# Fitting an antibody Fv to an acidic helical face of a SiaC family protein

How do you cover exposed hydrophobic side chains without stranding the charges around them? That was the problem at this site on a SiaC family regulatory phosphoprotein domain-containing protein from Bacteroidota, where helices presented phenylalanines and a methionine among many carboxylates and a few basic residues. All complexes here were modelled, so structures and binding outcomes alike are predictions, not measurements.

Target: MSVLEIPAKEAAPYVRFDEENATLQLKGKSYDDDVVMLFTMLRSKLKAFGDKNPEKLDVNIYLKYFNTSSSKCLFDLLMELKNMEDKGTKLKIIWNFVEGDEEMGEEIEDFRDSLDMDFDIEPLAEDL

Starting Fv: VH: QVQLVQSGAEVKKPGSSVKVSCKASGYTSRVSHISWVRQAPGQGLEYLGYILPYIGYANYNDKFKGRVTITADKSTSTAYMELSSLRSEDTAVYYCARGDVKSDWFGFDVWGQGTMVTVSS VL: DVVMTQSPLSLPVTLGQPASISCRSSQSVQTRFGSYKIYWFQQRPGQSPRRLIYKVSNRASGVPDRFSGSGSGTDFTLKISRVEAEDVGVYYCMQRYKNYATFGQGTKLEIK

Predicted structure:
């Protein structure tokens, strides 16, 4: 049983990956160069989890901002999720953006279309 | 800089298959699409499908009714497009194209040199 | 299916003069976030296509600023402010619909 939990920093998101309950949460902002190491570790744990052929995984992503370096990390993470889904894992992915931030919503849609994934893109009030 | 280098021209008979390769130099398979587009002589561009080489997921234009198969070998940074049950109207130049998240990979920011496939009796 | 229609199909231009190519989609291609997935490519004689413009108006890396894109709804335009000899070739618009790409029929630009 393993829970990876990393508190948020100004430039790096909160991360919680709970293997027993099959949940993954990312929340905050992501623009520090050091965040690449965070995503590399998370992707490694996600791959190990996926190799166990889990029945399901619920994912919630709410990033108020992310830079180009983080975009590549997020795409790579989502590719790992898609691989897991292609092997039979039932994914439920919700990617939230700040209500009114249409550029963010479009960027998230580009991830979904590029990966041919079926996840939800939903606005949230800014204080959430 | 990424470059895409394709296999050489092919001449095929109707009913046979062709497999075209597309090798990426400087390739980072984790974030790239490899897409395939063809161009019949004197005509425009027609989309065939793509692959996510890192995970091997491929998606296809339904027009080809399962005649196209797109694969990748990430150890050699090479994608392949195989078209079966060839017809004379499949005579075309076949291109591979790539993009990544930084440059809007749906926009096909890097193209191979093209591979001429001629289908004749 | 979305059909992309270009005009003109043949465009002779005097060197140094502006050029304008139109592309019309058969239906709206706007995303729910108000953007358009419209792209422009240049294919020089004997060469592979090269991306010029992505998402309506963004110039691709290495593309001269004499190229610009605009449009909304179903009508999109590629403009070249001053045509140079190296601009000879065929220009294609493209729309992405979900995971599919649909190309216009092409516009052949020639120096007269």

Numbering is sequential along each chain. Binder residues carry a VH or VL label, and unlabelled residues belong to the target.

## 1. VH L52I + F106W

VH Leu52 rested against Leu115, and VH Phe106 against Ser114. Consider this pair of swaps, which sharply worsened predicted binding relative to the start. No reliable pose emerged. Altered branching or extra bulk may have spoiled the fit.

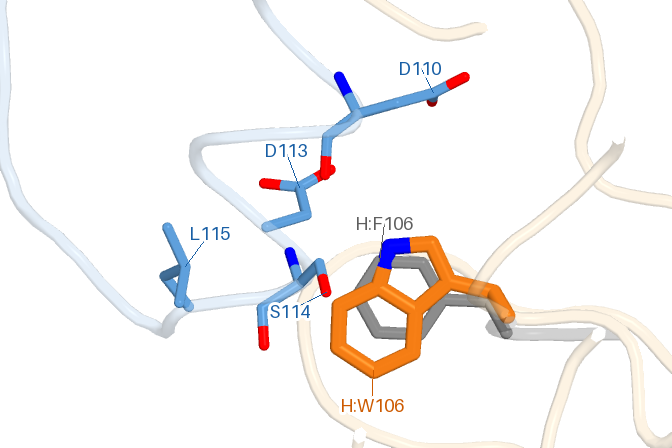
VH F106W overlaid on the earlier pose near Ser114 and Leu115, with the old side chain gray, the new one orange and target residues blue. Throughout, dashed lines are the polar contacts of just the one model drawn; the text goes by what most predictions agree on, which may be fewer bonds.

## 2. VH R30Q + Y57D + F106R

VH Arg30 formed a salt bridge with Asp76, VH Tyr57 touched Lys82 and hydrogen-bonded to Asp116, and VH Phe106 met Ser114. This variant was worth a look because it severely impaired modelled binding. Its placement was uncertain, but a new carboxylate near Asp116 could have been repelled.

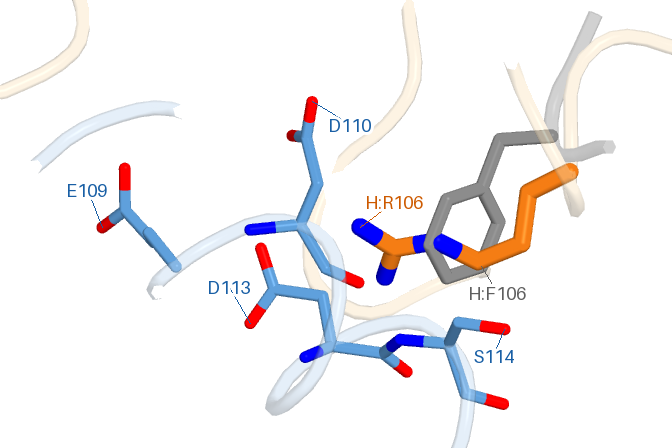
VH F106R superimposed on the earlier pose, beside Asp110, Asp113 and Ser114.

## 3. VH V31L + W105P

VH Val31 touched Phe75. VH Trp105 lay across Phe75, Asp110 and Phe111 and hydrogen-bonded to Ser114. The predicted call: far worse. There was no dependable pose to explain it, though removing the indole may have left space that nothing in this variant filled.

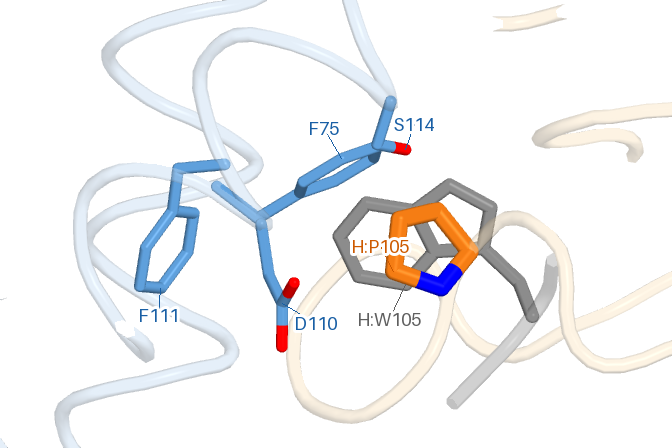
VH W105P on the earlier pose, with Phe75, Asp110, Phe111 and Ser114.

## 4. VH Y50R + VH L52V + VL S35P

VH Tyr50 grazed Asp113, Ser114 and Asp116, VH Leu52 touched Leu115, and VL Ser35 hydrogen-bonded to Glu106. With these swaps, modelled association seemed to deteriorate badly, leaving no clear pose. Losing the serine hydroxyl and shortening the leucine were both plausible costs.

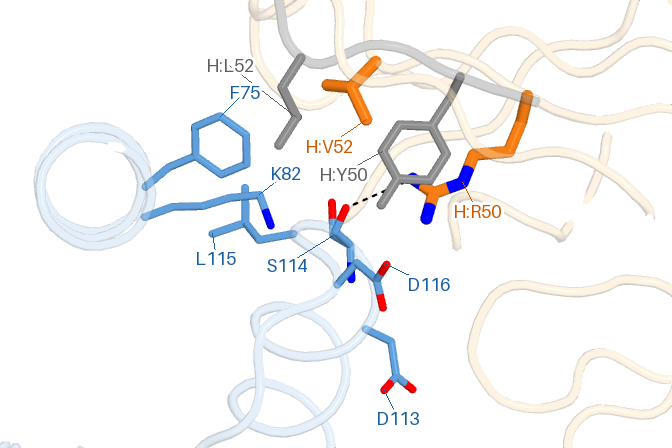
VH Y50R + L52V near Asp113, Ser114, Leu115 and Asp116.

## 5. VH R30L + VH V101Y + VL F33V + VL N99L

VH Arg30 paired with Asp76, and VH Val101 sat against Ser71, Lys72 and Phe111. VL Phe33 covered Phe97, Gly105, Glu106 and Glu109, while VL Asn99 hydrogen-bonded to Asp116. Consider this set, which made predicted binding much weaker. The Fv could not be placed reliably, perhaps because it lost polar partners and a broad aromatic contact together.

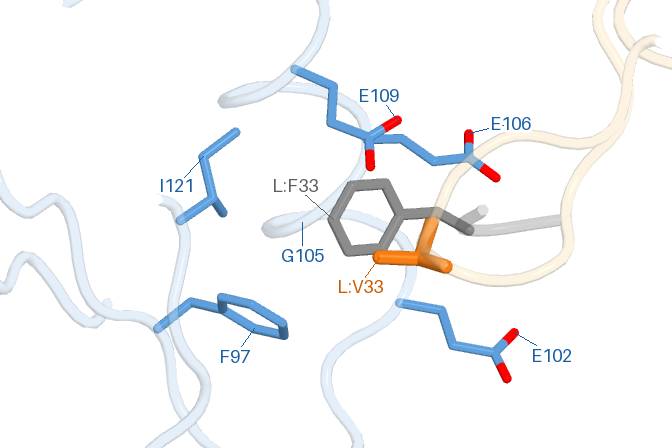
VL F33V beside Phe97, Gly105, Glu106 and Glu109.

## 6. VH N59V + VH V101Y + VL K37L

VH Asn59 hydrogen-bonded to Asp116, VH Val101 nestled by Phe111, and VL Lys37 paired with Asp110. The combination merited a look because it greatly impaired computed binding. No trustworthy pose resulted. Tyrosine may have crowded the valine's niche, and the aliphatic replacements could not satisfy carboxylates.

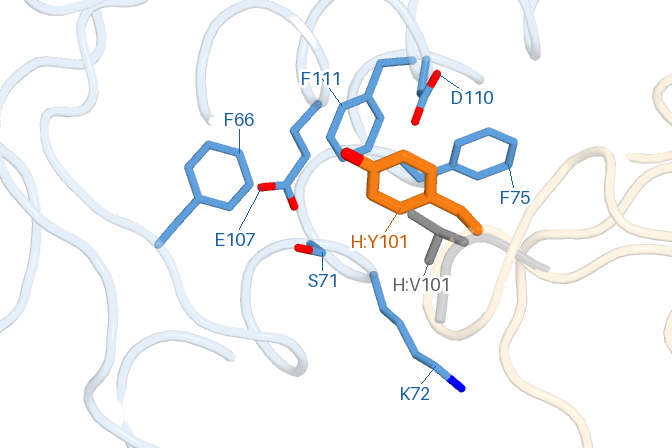
VH V101Y overlaid on the earlier pose among Ser71, Lys72, Phe75 and Phe111.

## 7. VH R30K + VL F33M + VL S35T + VL R96E

VH Arg30 and VL Arg96 made salt bridges with Asp76 and Asp110, respectively, while VL Phe33 and VL Ser35 both contacted Glu106. The computed call: far worse. The geometry was unresolved. Charge reversal beside Asp110 was the obvious suspect, although it was not tested alone.

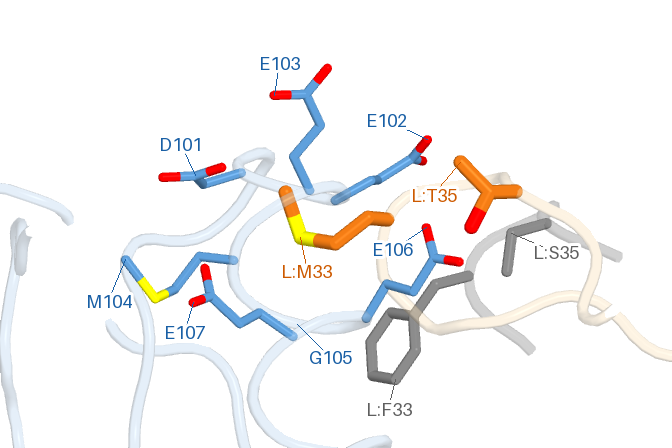
VL F33M + S35T on the earlier pose near Glu102, Gly105 and Glu106.

## 8. VH W105V + VL R32F + VL F33H

VH Trp105 spanned Phe75 and Phe111, VL Arg32 hydrogen-bonded to the Ile121 backbone, and VL Phe33 lay over Phe97 and Gly105. With these changes, predicted association seemed to fall steeply, and the start remained the current lead. No convincing pose appeared, possibly because two broad packing contacts shrank at once.

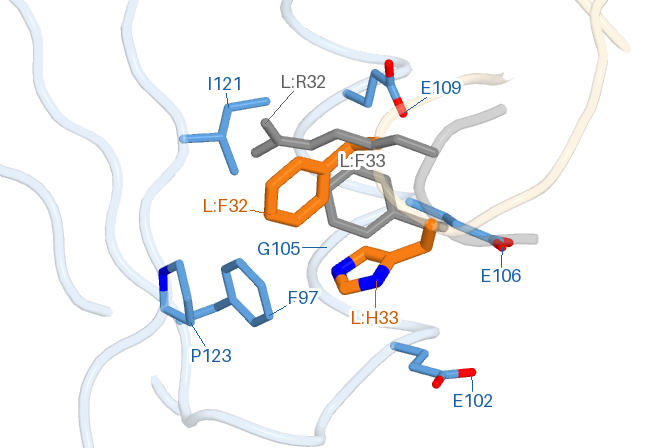
VL R32F + F33H with Phe97, Gly105, Glu109 and Ile121.

## 9. VH I55Y + K102L + W105P

VH Ile55 touched Lys82, VH Lys102 touched Thr68, and VH Trp105 covered Phe75, Asp110, Phe111 and Ser114. Consider this trio, which greatly improved predicted binding and became the current lead.

VH Tyr55 now lay against Phe75 and Met79 and hydrogen-bonded to Asp76. VH Leu102 reached Ser71, Lys72 and Phe111, while VH Pro105 touched only Asp110. VH Val101 gained Phe75, and VH Leu52 moved there from Leu115. VH Tyr57 traded its Asp116 hydrogen bond for contact with Leu115, and VH Tyr54 lost Met79.

The same proline had appeared in variant 3, so context apparently mattered. Here the new tyrosine and leucine probably took over the hydrophobic surface that tryptophan vacated.

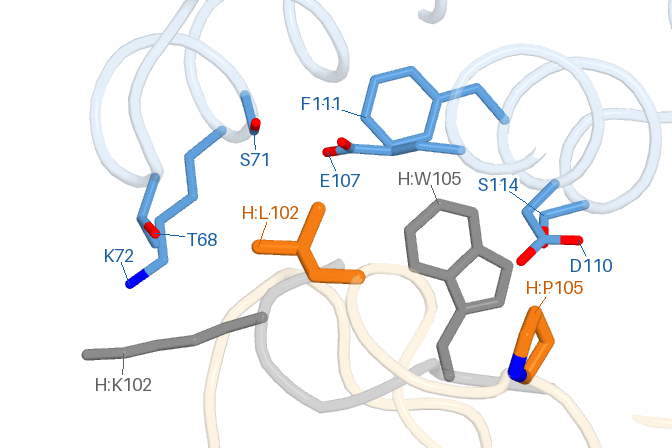
VH K102L + W105P near Thr68, Ser71, Lys72, Asp110 and Phe111.

## 10. VH Y55A + VH N59P + VH P105L + VL F33P

In the current lead, VH Tyr55 engaged Phe75, Asp76 and Met79, VH Asn59 brushed Asp116, and VH Pro105 met Asp110. VL Phe33 covered Phe97 and the helix around Gly105. This set was worth examining because it severely impaired predicted binding. The pose was unreliable, but removing two aromatic rings likely cost packing, and the new prolines may have strained the loops.

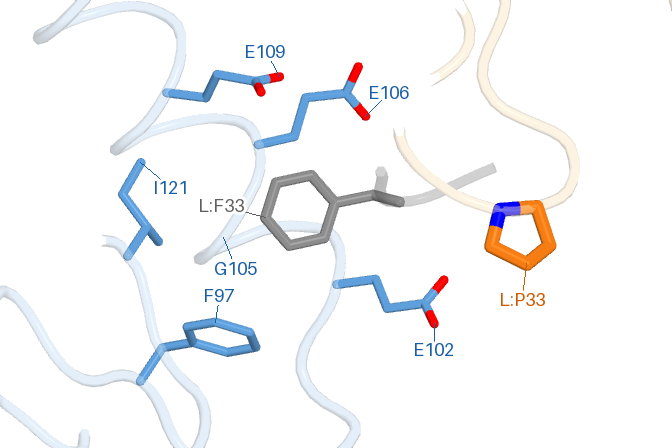
VL F33P superimposed on the earlier pose by Phe97, Glu102, Gly105 and Glu109.

## 11. VH H33L + VH L52Y + VH V101N + VL N99R

VH His33 skimmed Ser114, and VL Asn99 lightly touched Asp113 and Asp116. VH Leu52 and VH Val101 shared Phe75, the valine also reaching Phe111 and Ser114. The predicted call: far worse than the current lead. No firm placement emerged. Extra bulk and a polar amide may have suited the phenylalanine patch poorly.

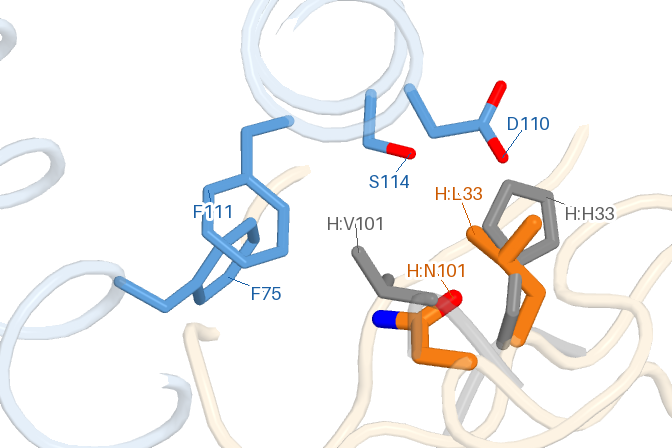
VH H33L + V101N on the earlier pose, with Phe75, Phe111 and Ser114.

## 12. VH V31L + VL K98R

VH Val31 contacted Phe75, and VL Lys98 leaned on Asp113. With this pair, modelled association seemed to improve, and both swaps were carried forward.

VH Leu31 stayed on Phe75. VL Arg98 formed a salt bridge with Asp113 and a hydrogen bond to the Met117 backbone, despite lying against the like-charged Arg112. VH His33 gained a hydrogen bond to Ser114, while VH Val101 lost Ser114 and VH Leu102 lost Lys72. The added polar contacts may have helped, but the larger leucine could also have contributed.

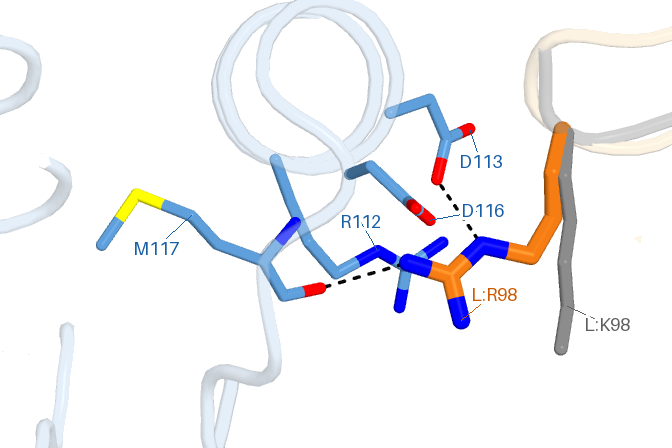
VL K98R among Arg112, Asp113, Asp116 and Met117.

## 13. VH V101Q + VH P105G + VL R98H

VH Val101 touched Phe75 and Phe111, VH Pro105 met Asp110, and VL Arg98 engaged Arg112, Asp113 and Met117. Consider these swaps, which left predicted binding far below the current lead's.

VH Gln101 kept Phe75 and hydrogen-bonded to the Asp110 backbone, but both it and VH Leu102 lost Phe111. VH Gly105 made no lasting contact, and VL His98 only grazed Asp113. VL Arg96 lost its Asp110 salt bridge. Together, these losses probably outweighed gains such as a bridge from VL Lys37 to Asp113.

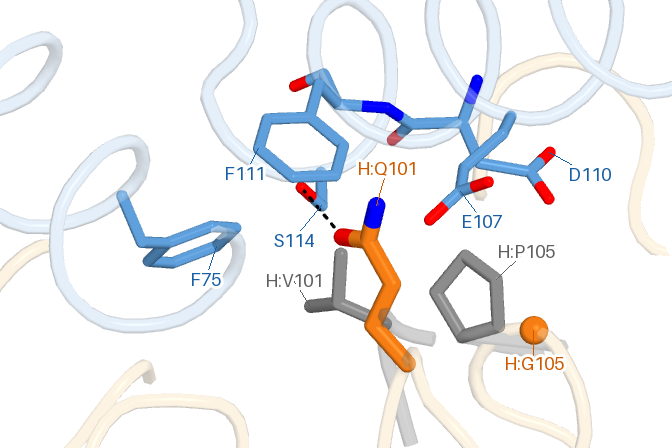
VH V101Q + P105G beside Phe75, Asp110 and Phe111.

## 14. VH R30D + VH Y57F + VL R32E + VL R98K

VH Arg30 paired with Asp76, and VH Tyr57 touched Met79, Lys82 and Leu115. VL Arg32 contacted Glu109, Ile121 and Glu122, while VL Arg98 bridged to Asp113. This variant was worth a look because it improved computed binding, becoming the current lead.

Both reversed charges found new partners: VH Asp30 paired with Lys72, and VL Glu32 with Arg112, despite nearby Glu109. VH Phe57 rested on Lys82, Leu115 and Asp116. The restored VL Lys98 simply touched Asp113, while VL Asn99 gained hydrogen bonds to Asp116 and the Asp113 backbone, and VL Phe33 reached Ile121. These gains plausibly offset the lost arginine contacts, though no swap was isolated.

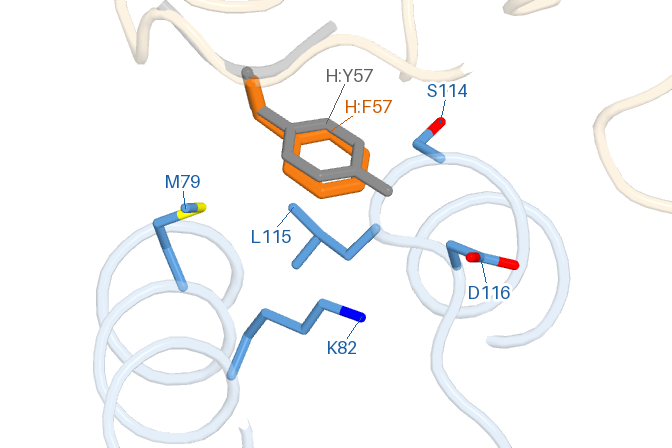
VH Y57F near Met79, Lys82, Leu115 and Asp116.

## What the predictions favored

Variant 14 was the best overall, with predicted binding far better than the start's. It carried VH R30D + V31L + I55Y + Y57F + K102L + W105P and VL R32E.

Final Fv: VH: QVQLVQSGAEVKKPGSSVKVSCKASGYTSDLSHISWVRQAPGQGLEYLGYILPYYGFANYNDKFKGRVTITADKSTSTAYMELSSLRSEDTAVYYCARGDVLSDPFGFDVWGQGTMVTVSS VL: DVVMTQSPLSLPVTLGQPASISCRSSQSVQTEFGSYKIYWFQQRPGQSPRRLIYKVSNRASGVPDRFSGSGSGTDFTLKISRVEAEDVGVYYCMQRYKNYATFGQGTKLEIK

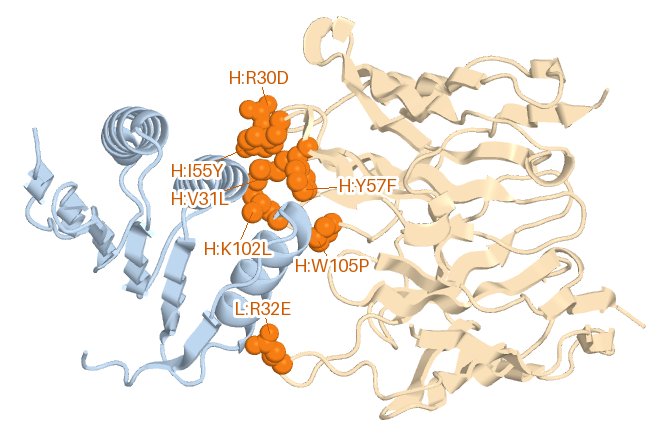
The final complex, with the target pale blue, the binder pale orange and side chains that differ from the start as orange spheres.

The predictions favored hydrophobic cover over Phe75, Met79 and Phe111, shared among VH Leu31, Leu52, Val101 and Leu102, plus VH Tyr55, which also hydrogen-bonded to Lys72 and Asp76. VH Pro105 fared well only alongside VH Tyr55 and VH Leu102. Aromatic rings covered the flanks, with VH Phe57 by Leu115 and VL Phe33 over Phe97 and Gly105.

Around that core, they favored matching charges locally. VL Lys37 and VL Arg96 met Asp110, VL Ser35 met Glu106, and VH Asn59 and VL Asn99 met Asp116. Even on this acidic face, carboxylates at VH 30 and VL 32 fitted where they could reach Lys72 and Arg112.

Because the swaps came in groups, the warnings are tentative. The models disfavored combinations that put bulky or polar residues at VH 101, replaced VH Leu52 or VL Phe33, or stripped Asp110 of its positive partners.